# Design review: a minibinder against ketodeoxygluconokinase

The target was ketodeoxygluconokinase from Enterobacterales.

Target sequence: MIFDNNYRPRLWASKEETQQVYQQMLECTDIAFLTLDDEDALWGQQPVEDVIARTHNAGVKEVVVKRGADSCLVSIAGEGLVDVPAVKLPKEKVIDTTAAGDSFSAGYLAVRLTGGSAEDAAKRGHLTASTVIQYRGAIIPREAMPA

Starting binder: DEEEERLLRMAYNLLALLERAGASKDVVVFHIDSDGIVYTAVIKGGKVTSSRDRPGRNSEDLLRFLKRFRIRSQ

Co-folded model of the target and the binder:
């Protein structure tokens, strides 16, 4: 039996406890950004429709599922599902993808919080992410960011 | 911490984009990792602050606190 000086029983049951905390945080959430990889790791693989439905059932009005480089899905409760394609870039223009997801979410929220539609927000999110990945590192010049 | 840095990066990008649009918004963004650690970033008064919490047996107190900072519709 291997013993750590500090017992960490939370690590042994963390998935179930994480699921409970995750659900409770969704109950306070207006807009959720999800990736299928994270959802699958926590809940097991499910059809994307079931992931979205579970998230709405927790009380989230607006669900954005990021699907990597291809597209994202936007679901607003009572308004249906929209698939918004990503910006395509030649491989040689892709320099550093580290900040892609974070930049997507920032671009999306900037449009939504200033009165834009969810579809326009997703398009801006894709544009912001595609801009950031053309630069090395997580910080880019402000003048390079899309307006 | 890598997760906190990602959240701060998103929050600072959002703040910069809102400023270019001439907007001022109070926003709370949070993320939970696979170990159950909750990361929070708050944009208020043109400033970004962050925190991390490990909700355990008392997760209800943390969630009650976070409910005060939900993202607001306009």
């Amino acid at each position: 039996m291997i013993f750590d000086n500090n017992y960490r029983p939370r690590l042994w049951a963390s998935k179930e406890e994480t699921q409970q905390v995750y659900q409770q945080m969704l109950e306070c959430t207006d807009i959720a950004f999800l990736t299928l990889d994270d959802e699958d790791a926590l809940w097991g693989q499910q059809p994307v429709e079931d992931v979205i439905a579970r998230t709405h059932n927790a009380g989230v009005k607006e669900v954005v599922v990021k699907r990597g480089a291809d597209s994202c899905l936007v679901s607003i409760a009572g308004e249906g599902l929209v698939d918004v394609p990503a910006v395509k870039l030649p491989k040689e223009k892709v320099i550093d993808t580290t900040a892609a997801g974070d930049s997507f979410s920032a671009g999306y929220l900037a449009v939504r919080l200033t009165g834009g539609s969810a579809e326009d927000a997703a398009k801006r999110g894709h544009l912001t992410a595609s801009t950031v990945i053309q630069y090395r590192g997580a910080i880019i010049p402000r003048e390079a960011m899309p307006a | 911490d890598e997760e906190e840095e990602r959240l701060l990066r998103m929050a600072y990008n959002l703040l910069a984009l809102l400023e270019r649009a001439g907007a001022s918004k109070d926003v709370v963004v949070f993320h939970i990792d696979s170990d159950g650690i909750v990361y929070t970033a708050v944009i208020k008064g043109g400033k970004v602050t962050s925190s991390r919490d490990r909700p355990g047996r008392n997760s209800e107190d943390l969630l009650r606190f976070l409910k005060r900072f939900r993202i607001r519709s306009q």

All structures and effects on binding described here were computed, and none has been tested by experiment.

## 1. Arg20→Ala/Ile71→Val

Arg20, on the binder's first helix, hydrogen-bonded to the backbone of target Arg142 and Met145. Ile71, on its last strand, had no stable contact. In the prediction, the pair seemed not to matter for binding, and the starting design remained the parent sequence.

Neither new residue engaged the target, while binder Met10 gained contact with target Leu109. The arginine's hydrogen bonds appeared dispensable in this setting.

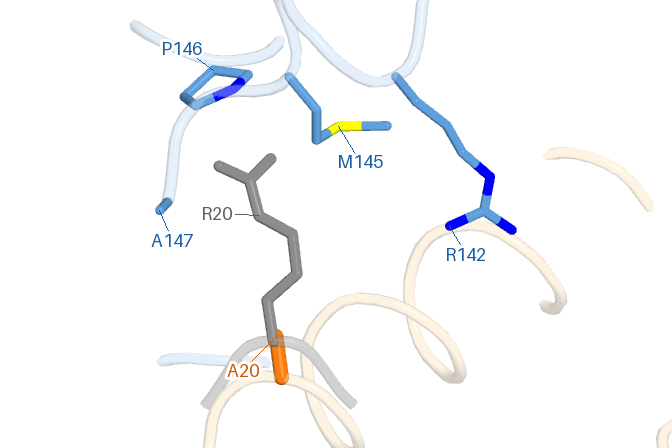
Arg20→Ala, with the old side chain in gray, the new one in orange, and target Arg142, Met145, Pro146 and Ala147 in blue. Only one of the repeated predictions is pictured each time, with dashes for its possible hydrogen bonds; the text goes by what most predictions agree on, which may be fewer bonds.

## 2. Arg72→Tyr

Arg72, on the binder's last strand, made no lasting contact. For predicted binding, tyrosine made this candidate superior to the parent sequence, and the edit was carried forward.

Tyr72 lay against target Asp30, Ile31, Leu109 and Leu113, and binder Gln74 gained a hydrogen bond to target Asp102. An aromatic ring probably suited this largely nonpolar patch between strand and helix better than a charged side chain.

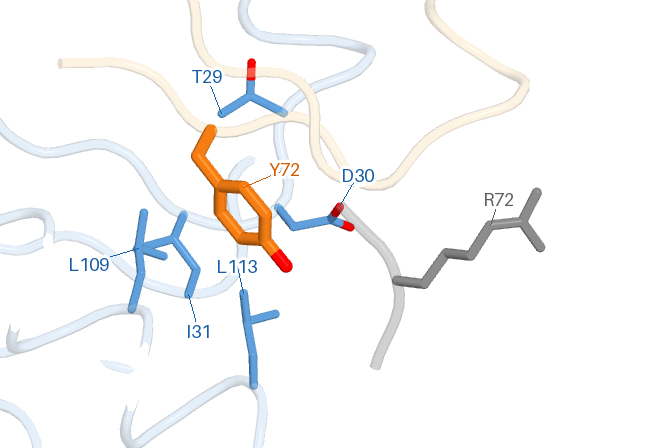
Arg72→Tyr near target Asp30, Ile31, Leu109 and Leu113, with the old binder laid onto the new pose.

## 3. Pro55→Leu

Pro55, in a binder loop, rested on target Val21. The leucine variant was expected to keep the affinity of the parent sequence and was not adopted.

Leu55 met the same valine, suggesting that either nonpolar residue could cover it and extra bulk added little.

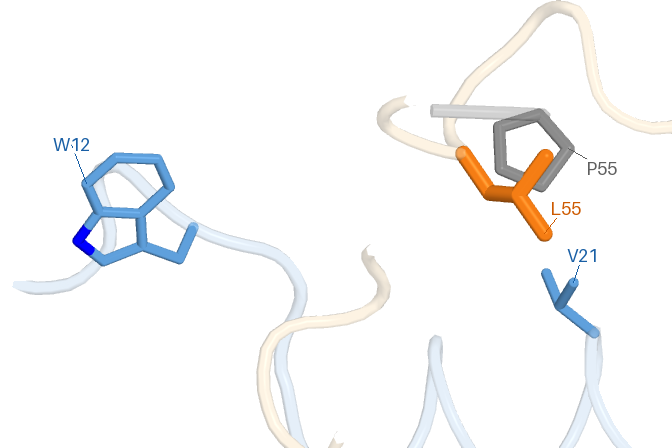
Pro55→Leu beside target Trp12 and Val21.

## 4. Gly36→Leu/Ser73→Asn

Gly36, on the binder's second strand, grazed target Trp12, Thr18 and Val21. Ser73, on its last strand, formed backbone hydrogen bonds with target Ile31 and Phe33 and touched Ala32. The pair seemed to hurt predicted binding and was dropped.

The binder shifted, with Leu36 against target Glu17 and Val21, and Asn73 against target Met1. Loss of the strand pairing was a plausible cause, though either edit could have displaced the binder.

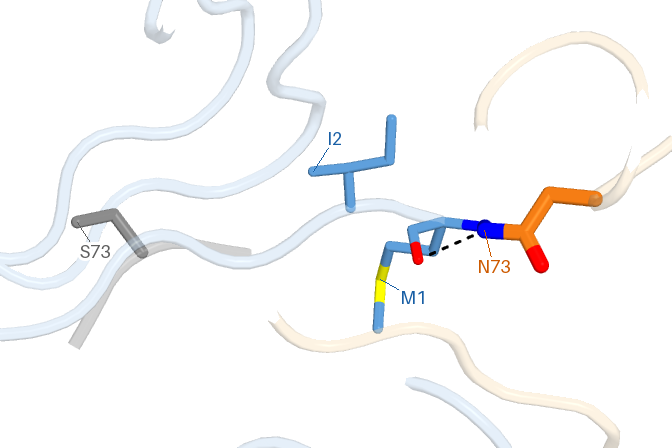
Ser73→Asn near target Met1 and Ile2, with the old binder laid onto the new pose.

## 5. Ile71→Pro

In the parent sequence, Ile71 touched target Cys28 and Thr29 and hydrogen-bonded through its backbone to Asp30. Proline left this candidate inferior in modeled binding, and it was set aside.

Pro71 held no steady contact, and binder Tyr72 lost target Leu109. Proline lacks an amide hydrogen and restricts the backbone, so it probably disrupted pairing along the strand edge.

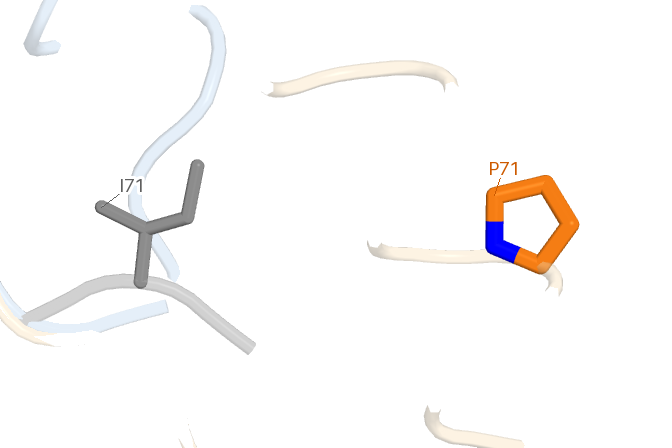
Ile71→Pro, with the old binder laid onto the new pose and no target residue close enough to draw.

## 6. Leu17→Val

Leu17, on the binder's first helix, covered target Ala106 and Ala110. The valine variant was predicted to lose a great deal of affinity and was discarded.

Val17 retained only Ala110. These small target residues probably required a longer side chain to reach both, and β-branched valine is also less favorable in a helix.

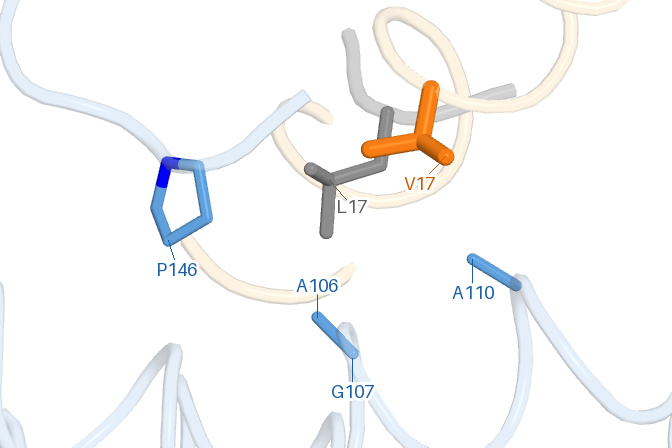
Leu17→Val facing target Ala106, Gly107, Ala110 and Pro146.

## 7. Met10→Tyr/Arg54→Glu

Met10, on the binder's first helix, lay across target Asp102, Ser105, Ala106 and Leu109. Binder loop residue Arg54 had no persistent contact. The edits seemed to hurt computed binding severely and were not kept.

Tyr10 contacted only Ser105 and Ala106, while Glu54 brushed target Tyr7. A rigid ring may have followed the target helix less well than flexible methionine, but the charge reversal was not tested separately.

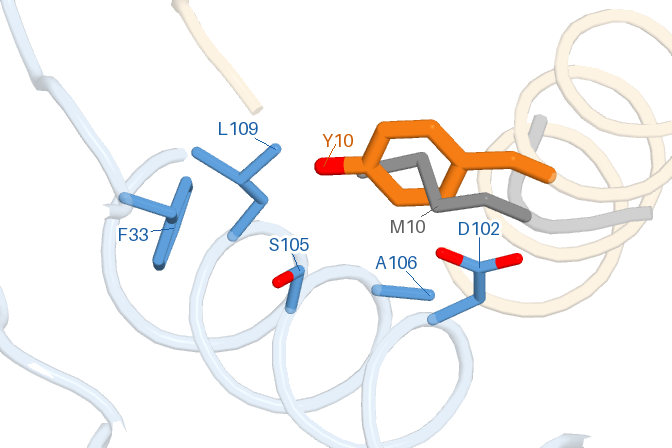
Met10→Tyr among target Phe33, Asp102, Ser105, Ala106 and Leu109.

## 8. Arg70→Gln/Ile71→Val

Binder loop residue Arg70 formed a salt bridge with target Asp30. Its neighbor Ile71 bonded to that aspartate through its backbone and touched target Cys28 and Thr29. In modeled binding, this candidate was superior to the parent sequence and replaced it.

Gln70 only skimmed target Asp30 and Leu113. Val71 lost Cys28 but preserved the backbone bonds, and binder Gln74 gained a hydrogen bond to target Ser105. With a salt bridge gone, the contacts did not readily explain the gain, and neither edit could be credited alone.

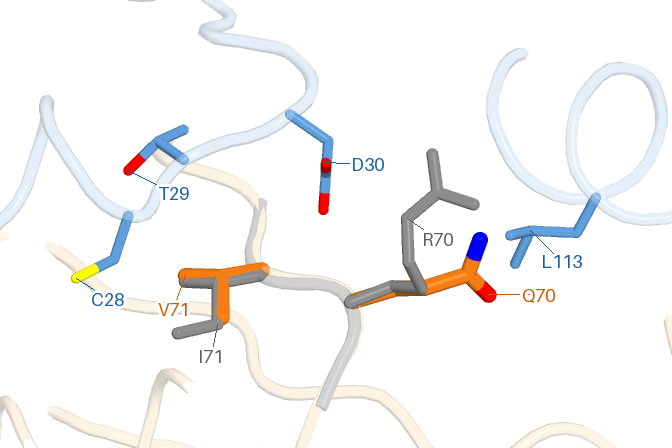
Arg70→Gln/Ile71→Val beside target Cys28, Thr29, Asp30 and Leu113.

## 9. Glu3→Gln/Ala21→Arg

On the binder's first helix, Glu3 had no stable contact and Ala21 just reached target Thr114. The variant was predicted to gain affinity, and both edits entered the parent sequence.

Arg21 extended along target Ala110, Val111 and Thr114, hydrogen-bonding to Thr114 and the backbone of Ala110 and Ala147. Its length and polar tip probably outweighed repulsion from nearby target Arg124. Gln3 remained unengaged, making Arg21 the likelier contributor, although no candidate isolated it.

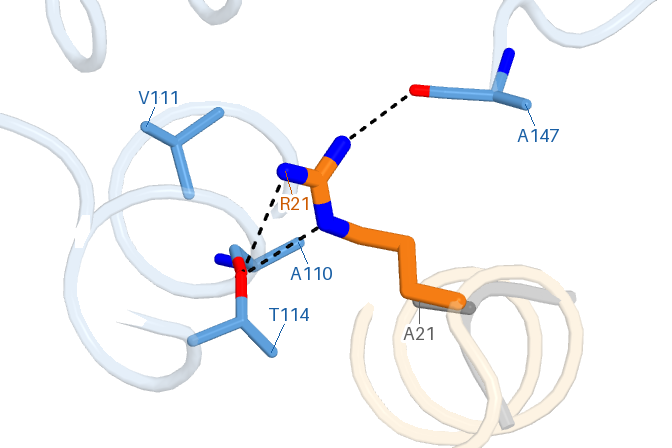
Ala21→Arg with target Ala110, Val111, Thr114 and Ala147.

## 10. Asn13→Met/Val71→Pro

Asn13, on the binder's first helix, lightly touched target Ser103, Ala106 and Met145. Binder Val71 contacted target Thr29 and paired with the backbone of Asp30. The combination seemed to hurt predicted binding, so the parent sequence stood.

Met13 settled against those same neighbors and target Val132, whereas Pro71 lost the valine's contacts. As in candidate 5, broken strand pairing was the likely cost, and it obscured any effect of methionine.

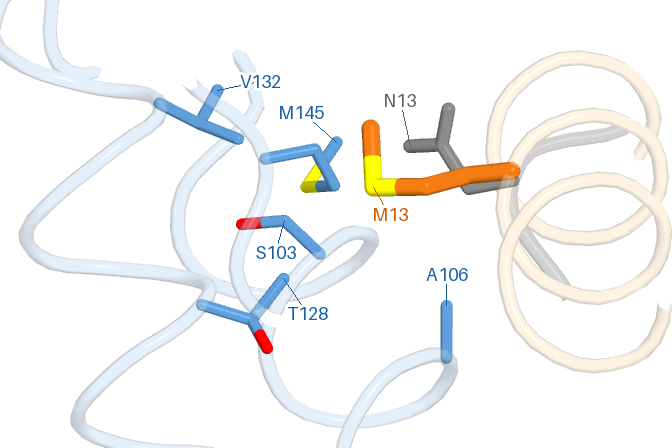
Asn13→Met near target Ser103, Ala106, Val132 and Met145.

## 11. Asn13→His

This candidate changed only binder Asn13, which sat loosely by target Ser103, Ala106 and Met145. Histidine made the binder inferior to the parent sequence in expected affinity and was not retained.

His13 packed more closely against these residues, but binder Arg9, Met10 and Phe30 lost target Ala99, Leu109 and Tyr22, respectively. The ring may have filled the local space at the expense of the wider fit.

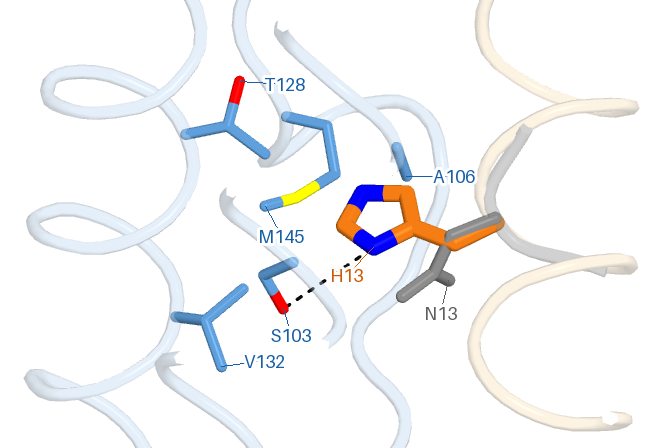
Asn13→His near target Ser103, Ala106, Thr128, Val132 and Met145.

## 12. Val29→Ile/Phe30→Ala

On the binder's first strand, Val29 had no lasting contact, while Phe30 lay against target Tyr22, Met25 and Thr29. The variant was expected to lose affinity and was dropped.

Ile29 stayed out of the interface, Ala30 scarcely reached Met25, and binder Leu63 lost that methionine. Removing the ring probably left a gap in the hydrophobic packing, though an effect of Ile29 could not be excluded.

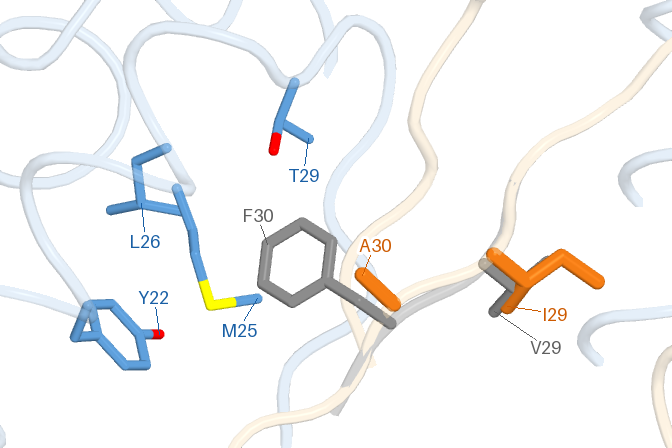
Val29→Ile/Phe30→Ala opposite target Tyr22, Met25, Leu26 and Thr29.

## 13. Tyr72→Arg

Binder Tyr72, which contacted target Asp30, Ile31, Leu109 and Leu113, reverted to arginine. The edit seemed to hurt modeled binding greatly, and tyrosine stayed.

Arg72 found no stable partner, the pose moved, and binder Met10 and Leu18 lost target Leu109 and Leu113, respectively. Together with candidate 2, this suggested that tyrosine helped seat the whole binder.

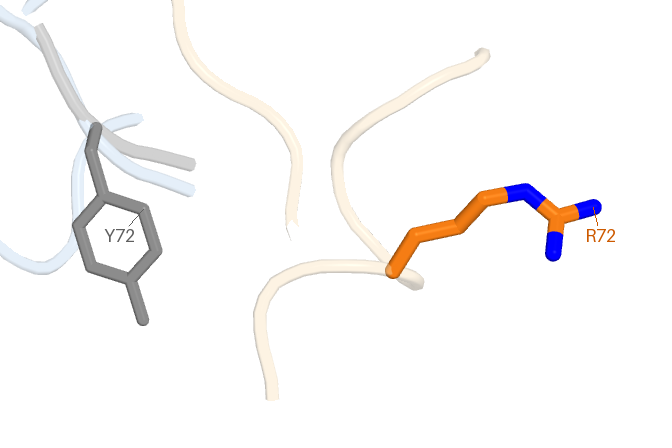
Tyr72→Arg, with the old binder laid onto the new pose and no target residue close enough to draw.

## 14. Phe30→Ala/Ser34→Ala

Binder Phe30 covered target Tyr22, Met25 and Thr29, while Ser34, in the following loop, grazed target Thr18 and Ala41. In computed binding, this candidate was inferior to the parent sequence and was set aside.

Ala34 made a backbone hydrogen bond to Thr18, but Ala30 again had only glancing contact with Met25. A loss alongside different companion edits strengthened the inference that the ring mattered.

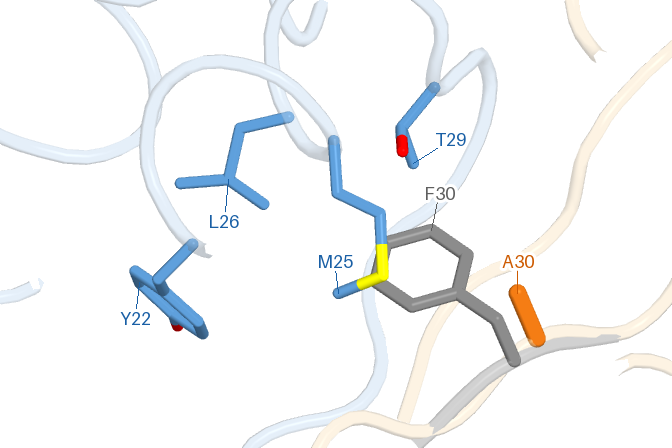
Phe30→Ala opposite target Tyr22, Met25, Leu26 and Thr29.

## 15. Leu66→Met

Leu66, on the binder's second helix, rested against target Met25 and Cys28. The methionine variant was predicted to keep about the same affinity, and leucine remained.

Met66 touched the same residues, so this position appeared to accept either similarly sized hydrophobic side chain.

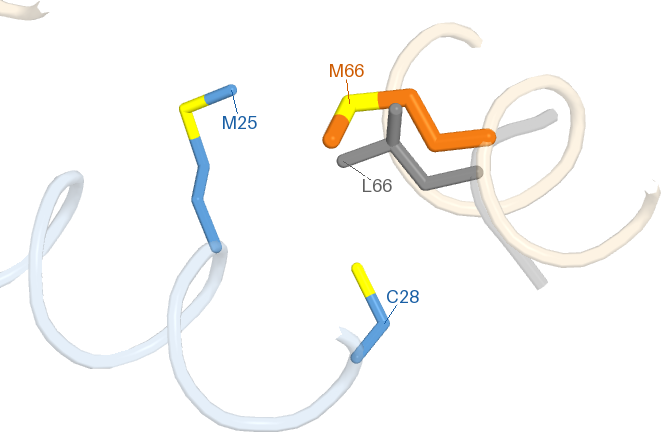
Leu66→Met beside target Met25 and Cys28.

## 16. Ala16→Leu/Arg20→Glu

On the binder's first helix, Ala16 brushed target Arg142. Binder Arg20 hydrogen-bonded to the backbone of target Arg142 and Met145 and also touched Ala147. The pair seemed to hurt predicted binding and was not carried forward.

Leu16 reached Met145, and Glu20 formed a salt bridge with Arg142 in place of the backbone bonds. Because alanine had been tolerated at position 20 in candidate 1, losing those bonds was probably not the whole explanation. Negative charge near backbone carbonyls or crowding by Leu16 may have contributed.

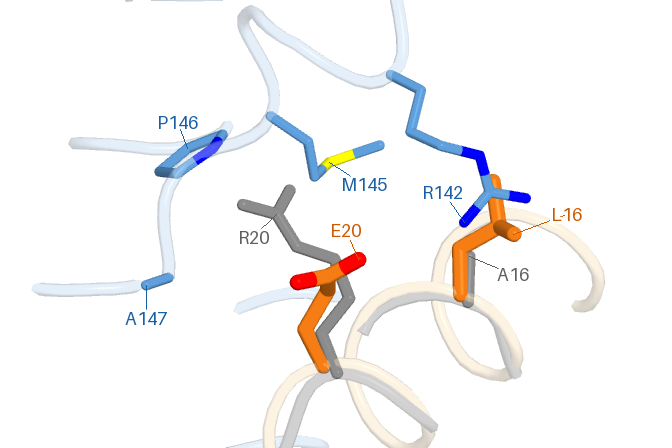
Ala16→Leu/Arg20→Glu with target Arg142, Met145, Pro146 and Ala147.

## 17. Leu14→Gln/Asp35→Asn

Leu14, on the binder's first helix, sat against target Ala106, Leu109 and Ala110. Binder loop residue Asp35 touched target Trp12. The edits made this candidate far inferior to the parent sequence in modeled binding, and it was discarded.

Gln14 lost Ala110, and binder Arg9 lost its salt bridge with target Asp102. Asn35 kept Trp12 and added target Arg10. Burying a polar amide against a nonpolar surface at position 14 was the likelier problem, although the edits were not separated.

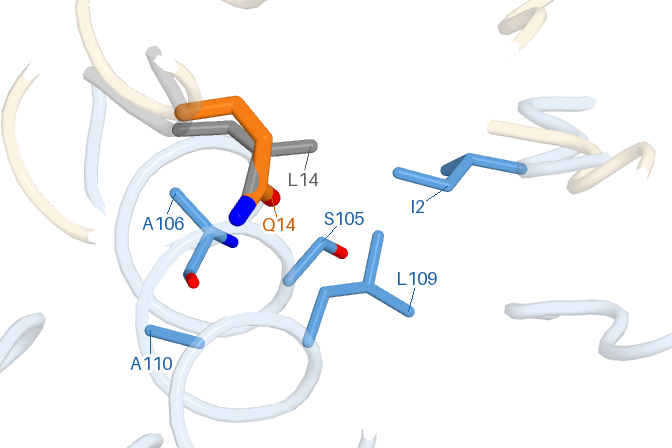
Leu14→Gln facing target Ser105, Ala106, Leu109 and Ala110.

## 18. Val28→Ala

Val28, on the binder's first strand, made no stable target contact. The alanine variant was expected to match the affinity of the parent sequence, which stayed unchanged.

Ala28 was likewise unengaged, and target Cys28 exchanged a contact with binder Lys67 for one with Val71. The position probably lay too far from the interface to matter much.

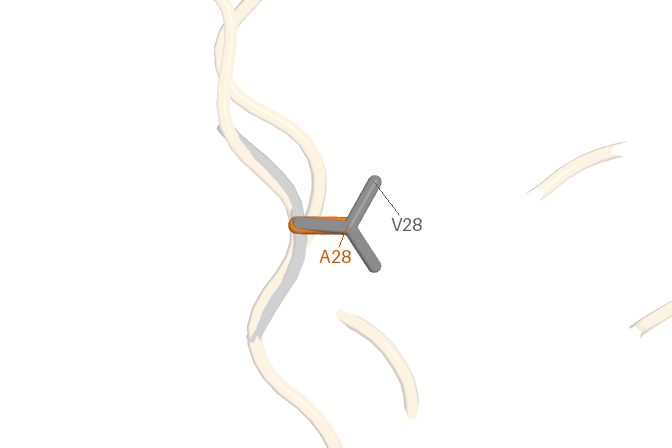
Val28→Ala, with no target residue close enough to draw.

## The resulting design

Candidate 9 was the best overall, carrying Glu3→Gln/Ala21→Arg/Arg70→Gln/Ile71→Val/Arg72→Tyr. It was predicted to bind far better than the starting design, and its interface was modeled with confidence.

Final binder: DEQEERLLRMAYNLLALLERRGASKDVVVFHIDSDGIVYTAVIKGGKVTSSRDRPGRNSEDLLRFLKRFQVYSQ

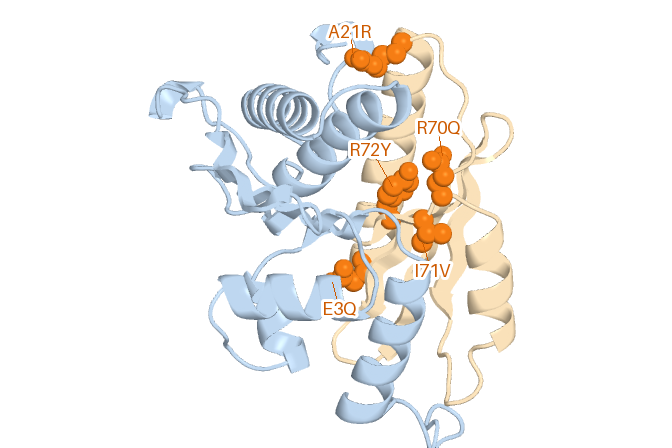
The final complex, with the target in pale blue, the binder in pale orange, and side chains that differ from the start as orange spheres.

## What the predictions favored

Along the binder's first helix, the predictions favored long, nonpolar side chains: Met10, Leu14 and Leu17 together covered target Ala106, Leu109 and Ala110. Arginines flanked them, with Arg6 and Arg9 forming salt bridges to target Asp102 and Arg21 reaching target Thr114 and Ala147.

On the last strand, they favored an aromatic residue at binder position 72, where tyrosine was supported by single edits in both directions. On either side, binder Val71 and Ser73 supplied backbone hydrogen bonds to target Asp30, Ile31 and Phe33. Around target Met25, the preference was for hydrophobic cover, with a large ring at binder position 30 and leucine or methionine at 66.

The predictions argued against proline at binder position 71, arginine at 72, valine at 17 and histidine at 13. With less certainty, because the edits came in pairs, they also disfavored tyrosine at 10, glutamine at 14, alanine at 30, Gly36→Leu/Ser73→Asn and Ala16→Leu/Arg20→Glu. New local contacts did not improve predicted binding when strand pairing or the central hydrophobic packing was lost.